User: The target is topoisomerase II from Gammaproteobacteria: MPSLVLEISLTADEFLAVYQGRANRVLLRSRDGRKVSLPAHHLRPHLGHGGVRGTFQLDFSADGQLLSLRRLA

The starting nanobody, numbered sequentially like the target, is: EVQLVESGGGVVQPGGSLRLSCAASGFTISEFVMYWYRQAAGIERELIARIDLDGSTRYVDSVKGRFTISRDNSENTMYLQMNSLRAEDTGLYYCAKNFFGYDDDRPVIWGQGTLVTVSS

In silico complex, binder last:
Amino acid sequence: MPSLVLEISLTADEFLAVYQGRANRVLLRSRDGRKVSLPAHHLRPHLGHGGVRGTFQLDFSADGQLLSLRRLA
Amino acid sequence: EVQLVESGGGVVQPGGSLRLSCAASGFTISEFVMYWYRQAAGIERELIARIDLDGSTRYVDSVKGRFTISRDNSENTMYLQMNSLRAEDTGLYYCAKNFFGYDDDRPVIWGQGTLVTVSS
């Protein structure tokens, strides 16, 4: 199953500005330089006092549809 | 199931025009960055055009002003209008996409291609 691992570090202010904005997509980059743009609502459940921080895994179907976003650490 | 099916290729004289189509199924075309690539014999596939989610476009210099990428969201279809065709445009033309969210010009999901031959 295809997957991608992201290290995310967004302050609460940075996340909320995107989440509440018109575009509401977060621009992210994996360690190996792949650019990913996600709708911010996928990260909302992971918002804590320090913002959205951690190591996350995106899982995809073989056809490239997003199946899940999971926190690894 | 995701599918990309190219059509519209053919034989055309230099200076002529063709319109290629990429019919998409299993996903909503406007939610992805979509690409046209081409491959001439003995050469690696070359990115020639892309269309972003907001409809903004980008082209390789060799086709700027001659080719136009567009899409019709109601038909879930992307197009490549090719004008002022040259012999160097001969090749197999592919539409392509990446996984959801990816935006790195390295697509991994491809159609089968449609052949364009520019010859007198």

Expert: Every structure and effect on binding here is a model's prediction, not a measurement.

User: What does Y102V in the binder's CDR3 do?

Expert: It is predicted to strengthen binding greatly, and this candidate becomes the incumbent. With Y102, the nanobody cannot be placed reliably on the target. With V102 it can, and the valine lightly brushes target L4, R34, K35 and F60. Such faint contact suggests that the benefit comes from a smaller side chain letting the loop settle.

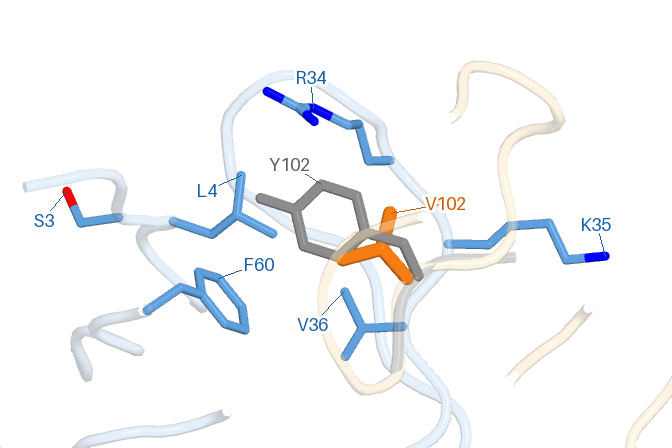
Y102V is shown with the old side chain in gray, the new one in orange, and target residues including L4, R34, K35 and F60 in blue. Each close-up shows one of several predicted models, with close polar atoms joined by dashes; a bond that most other predictions lack is treated as absent in the text.

User: What about adding L53F, in CDR2?

Expert: Predicted binding is stronger, so the mutation is kept. L53 rests against target R25, while F53 reaches both R25 and S37. Binder F100 also gains contact with target H42. The broad ring probably covers this strand surface better, and aromatic rings often pair well with arginine.

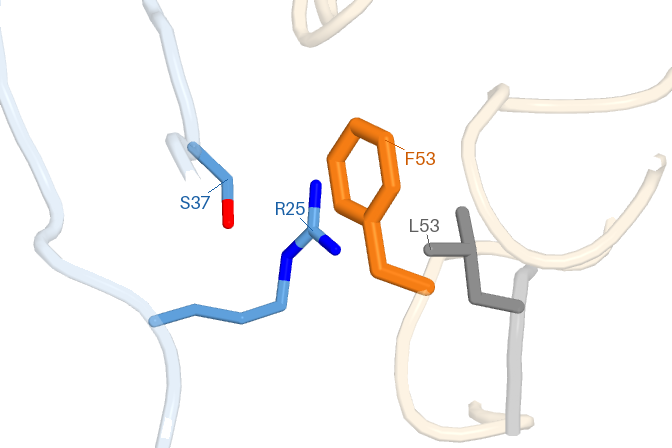
L53F is shown beside target R25 and S37.

User: With F53 in place, what happens on reverting with V102Y?

Expert: That is expected to reduce affinity, and V102 stays. This time the tyrosine version can be placed, and it presses against target L4, R34 and F60, which valine only skims, while light contacts with K35 and V36 disappear. Closer contact need not mean a better fit: both comparisons favor the smaller residue.

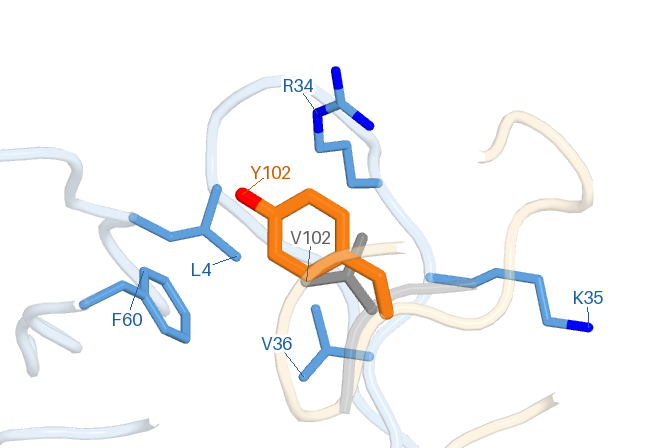
V102Y is shown among target L4, R34, K35, V36 and F60.

User: How does F100W in CDR3 fare?

Expert: Predicted binding is about the same, so the incumbent stands. F100 nestles among target L38, P39, H42, F60 and L66, with a backbone hydrogen bond to G64. Tryptophan keeps all of this and also reaches L58. This largely hydrophobic pocket seems to accept a bigger ring without rewarding it.

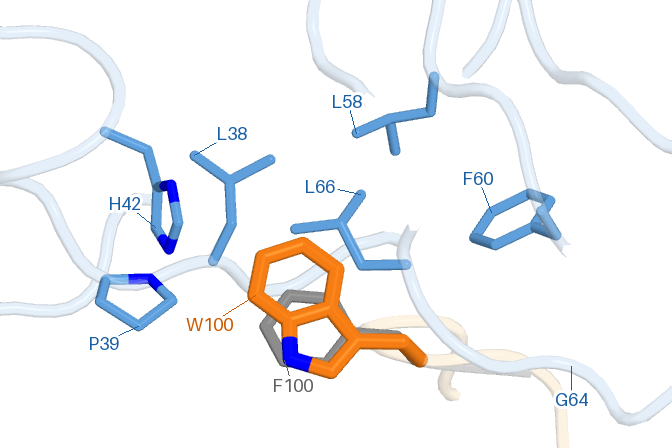
F100W is shown with target L38, P39, H42, L58, F60 and L66.

User: And next door, G101N?

Expert: It is predicted to weaken binding sharply and is dropped. G101 forms a backbone-to-backbone hydrogen bond with target S37, whereas the asparagine candidate has no dependable binding geometry. Such a close approach may leave little room for a side chain, or may rely on glycine's flexibility.

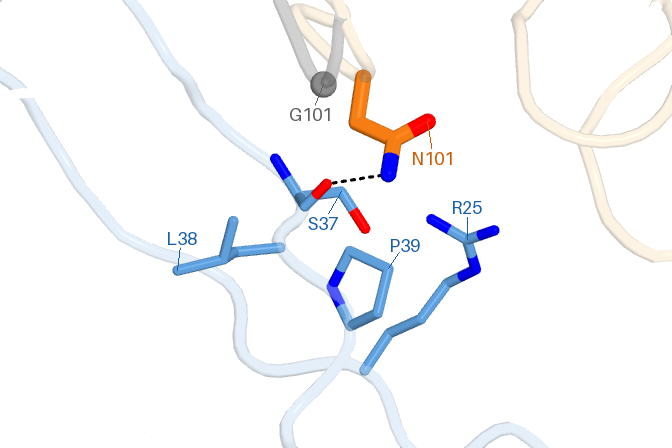
G101N is shown near target R25, S37, L38 and P39.

User: What does F100Y do?

Expert: This mutation is expected to enhance affinity, and it joins the incumbent. Tyrosine preserves phenylalanine's pocket contacts and the backbone bond to target G64, and adds a hydrogen bond to target H42. Since tryptophan's extra bulk makes no clear difference, the well-placed hydroxyl is the likely cause.

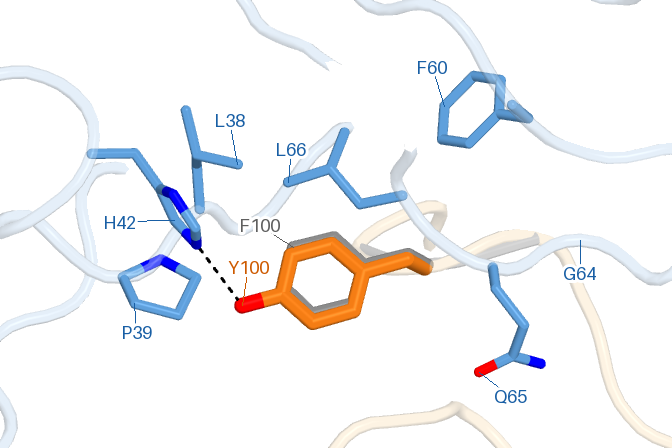
F100Y is shown with target L38, P39, H42, F60, G64 and L66.

User: Further along CDR3, what about R106N?

Expert: Predicted affinity is essentially unchanged, and R106 remains. The arginine sits near target R34, another positive charge, while asparagine only grazes it. Removing that pairing might look helpful, but perhaps the flexible arginines already avoid most of the repulsion.

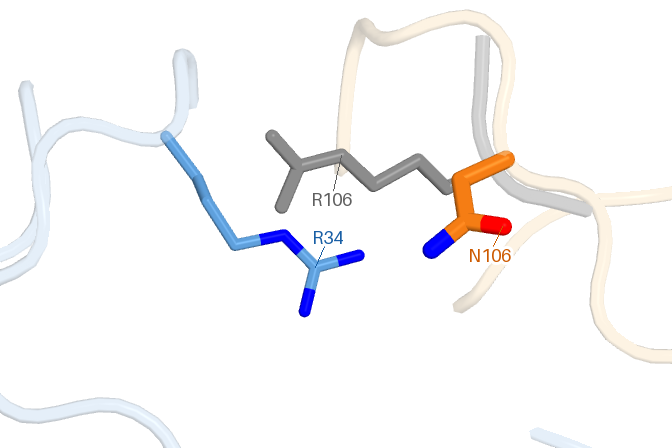
R106N is shown beside target R34.

User: How does F27N in CDR1 compare?

Expert: Predicted binding is weaker, so F27 is retained. Phenylalanine hardly meets target Q65, and asparagine lies more snugly against it, so the contacts do not explain the loss. F27 may help support the shape of CDR1.

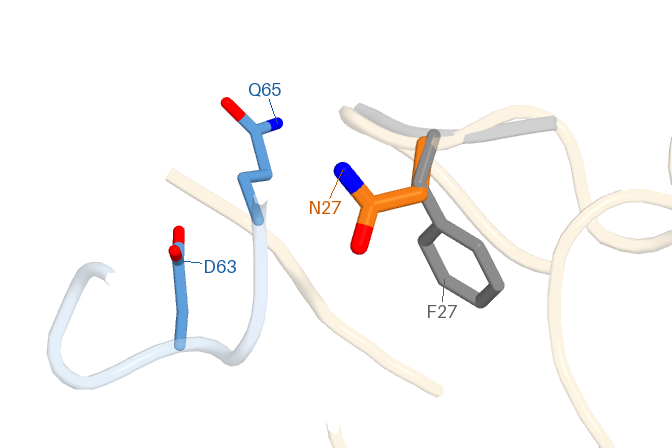
F27N is shown near target D63 and Q65.

User: What happens with D104N in CDR3?

Expert: It is expected to reduce affinity and is set aside. D104 forms a salt bridge with target R34, whereas the similarly sized but neutral asparagine makes only glancing contact. Binder R106 also ceases to sit near R34, but that apparently cannot make up for the lost attraction.

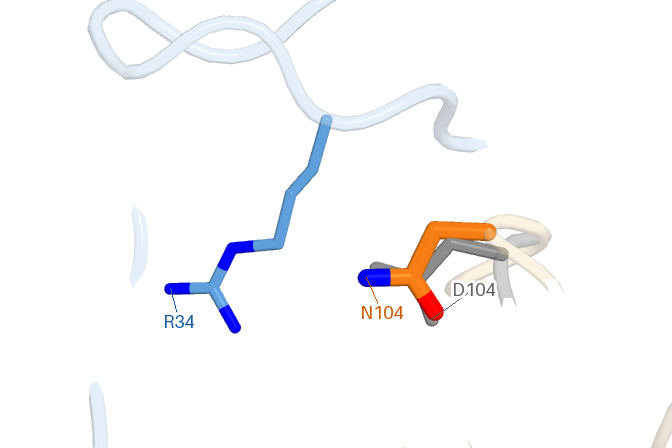
D104N is shown next to target R34.

User: And K97E, at the base of CDR3?

Expert: Predicted binding is far weaker, leaving the incumbent in place. K97 donates a hydrogen bond to the backbone of target D63, and with glutamate the model finds no convincing arrangement for the complex. Glutamate cannot donate that bond and may also repel the acidic D63 side chain.

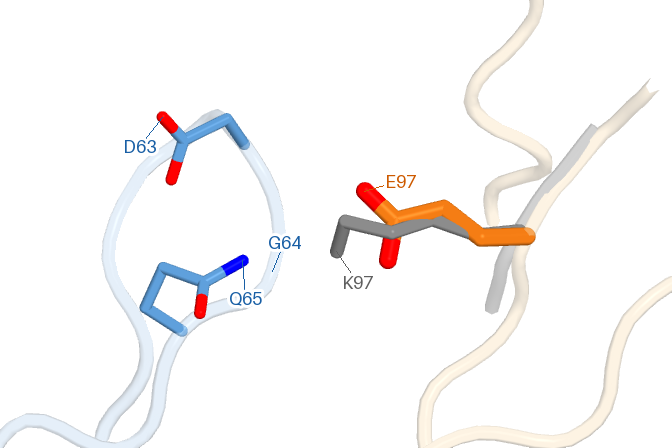
K97E is laid onto the incumbent's pose, near target D63, G64 and Q65.

User: What does V102R do?

Expert: It is predicted to weaken binding severely, so valine stays. In place of valine's light touch, arginine leans on target L4 and R34 and brings its positive charge close to that of R34. Bulk and repulsion together could explain why it fares worse than tyrosine does in the reversion.

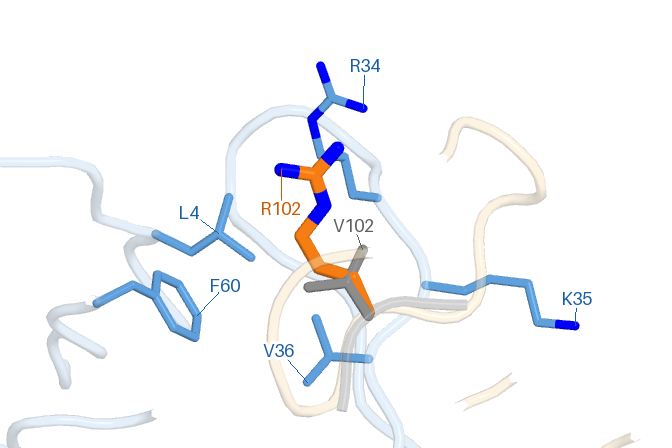
V102R is shown among target L4, R34, K35, V36 and F60.

User: How about Y100G?

Expert: A large drop in affinity is expected, and the candidate is discarded. Glycine removes the ring that fills the pocket and the hydroxyl that bonds to target H42, and the nanobody's placement becomes uncertain. As all three aromatic residues sit in this pocket, the ring looks like a central anchor.

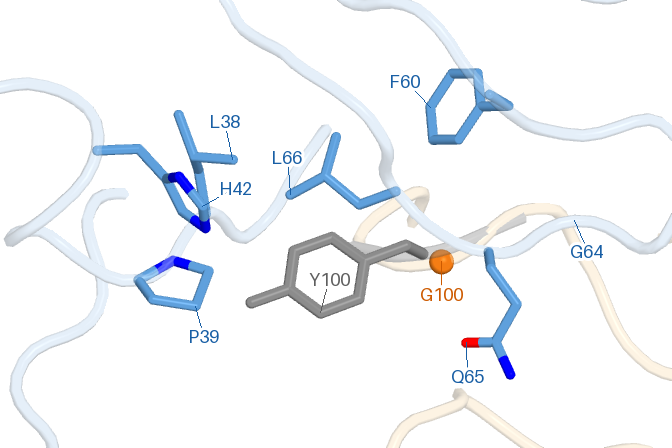
Y100G is shown with target L38, P39, H42, F60 and L66.

User: What is the effect of D103Y in CDR3?

Expert: Predicted binding holds roughly level, so D103 stays. Either residue makes a backbone hydrogen bond with target K35. Tyrosine adds packing along target K35, V36 and S37, but binder Y100 loses contact with target L38. These changes may cancel, or the backbone bond may be what matters most here.

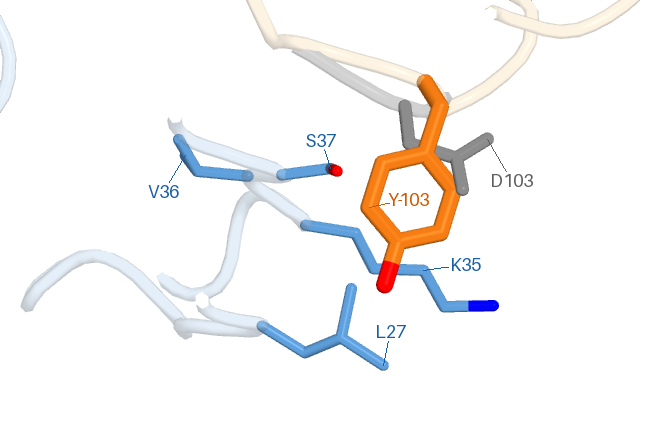
D103Y is shown alongside target L27, K35, V36 and S37.

User: And G101V?

Expert: This is predicted to weaken binding, and glycine is kept. Valine preserves the backbone bond to target S37 and contacts V36 through P39, while binder D103 gains a salt bridge with target K35. However, binder V2 and F32 lose contact with target Q65, and Y100 with target L38. Fitting a side chain here seems to shift the binder, though valine is less disruptive than asparagine.

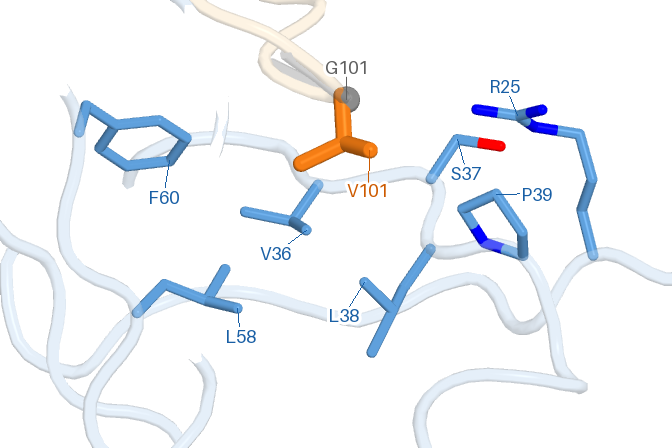
G101V is shown with target residues including V36, S37, L38 and P39.

User: How does D104Y fare?

Expert: It is expected to reduce affinity greatly and is not carried forward. Tyrosine lies against target R34 but cannot reproduce aspartate's salt bridge. Together with D104N, this points to the value of negative charge, with bulk possibly adding a further penalty.

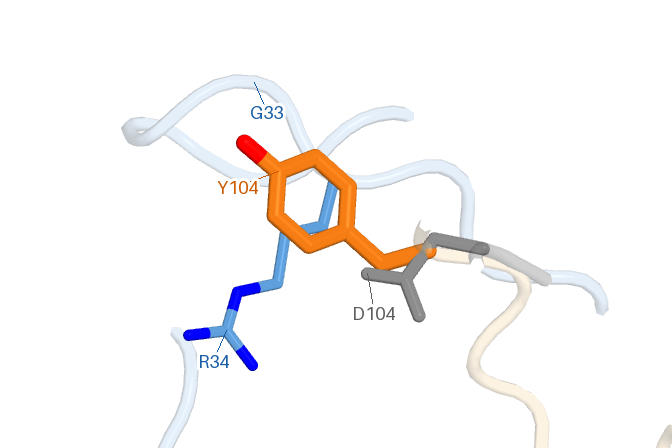
D104Y is shown near target G33 and R34.

User: What about G26D in CDR1?

Expert: No real change in binding is predicted, so the incumbent holds. Glycine and aspartate both make only marginal contact with target Q65, consistent with a position at the rim of the interface.

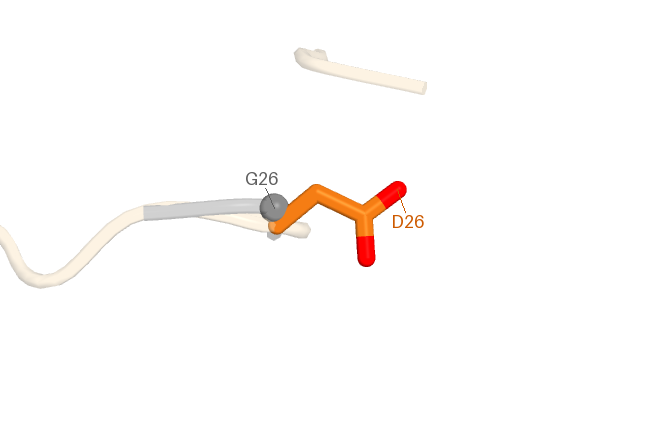
G26D is shown with no target residue close enough to be drawn.

User: What does I109H in CDR3 do?

Expert: Expected affinity is much the same, and I109 is retained. Isoleucine sits against target D63, while histidine scarcely reaches it. That packing probably contributes little.

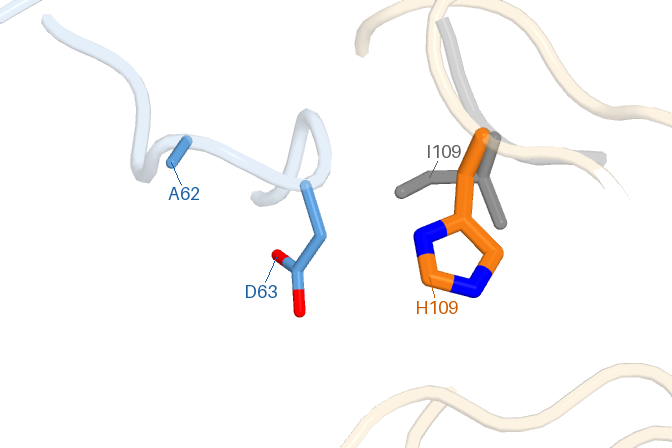
I109H is shown beside target A62 and D63.

User: Which design comes out best overall?

Expert: The one carrying Y102V, L53F and F100Y, whose predicted binding is far stronger than the start's and whose interface is confidently modelled: EVQLVESGGGVVQPGGSLRLSCAASGFTISEFVMYWYRQAAGIERELIARIDFDGSTRYVDSVKGRFTISRDNSENTMYLQMNSLRAEDTGLYYCAKNFYGVDDDRPVIWGQGTLVTVSS

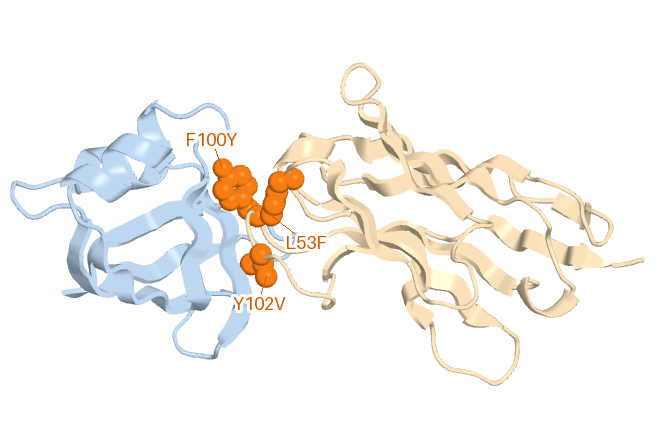
The whole complex is shown with the target in pale blue, the binder in pale orange, and the mutated side chains F53, Y100 and V102 as orange spheres.

User: What does this target want from a binder?

Expert: The predictions favor an interface carried mainly by CDR3. Binder position 100 needs an aromatic ring in the pocket formed by target L38, P39, H42, F60 and L66, preferably tyrosine for its bond to H42. Glycine at 101 and a small, uncharged valine at 102 suit a loop whose backbone pairs with target S37 and K35. On either side, binder K97 bonds to the backbone of target D63, and binder D104 supplies a negative charge for target R34. In CDR2, phenylalanine is preferred at 53, against target R25 and S37, and F27 in CDR1 is worth keeping.

The predictions disfavor removing the ring at 100, adding a side chain at 101, placing bulk or positive charge at 102, neutralizing 104 and reversing the charge at 97. Positions 26, 103, 106 and 109 tolerate the mutations tried, with no clear predicted gain.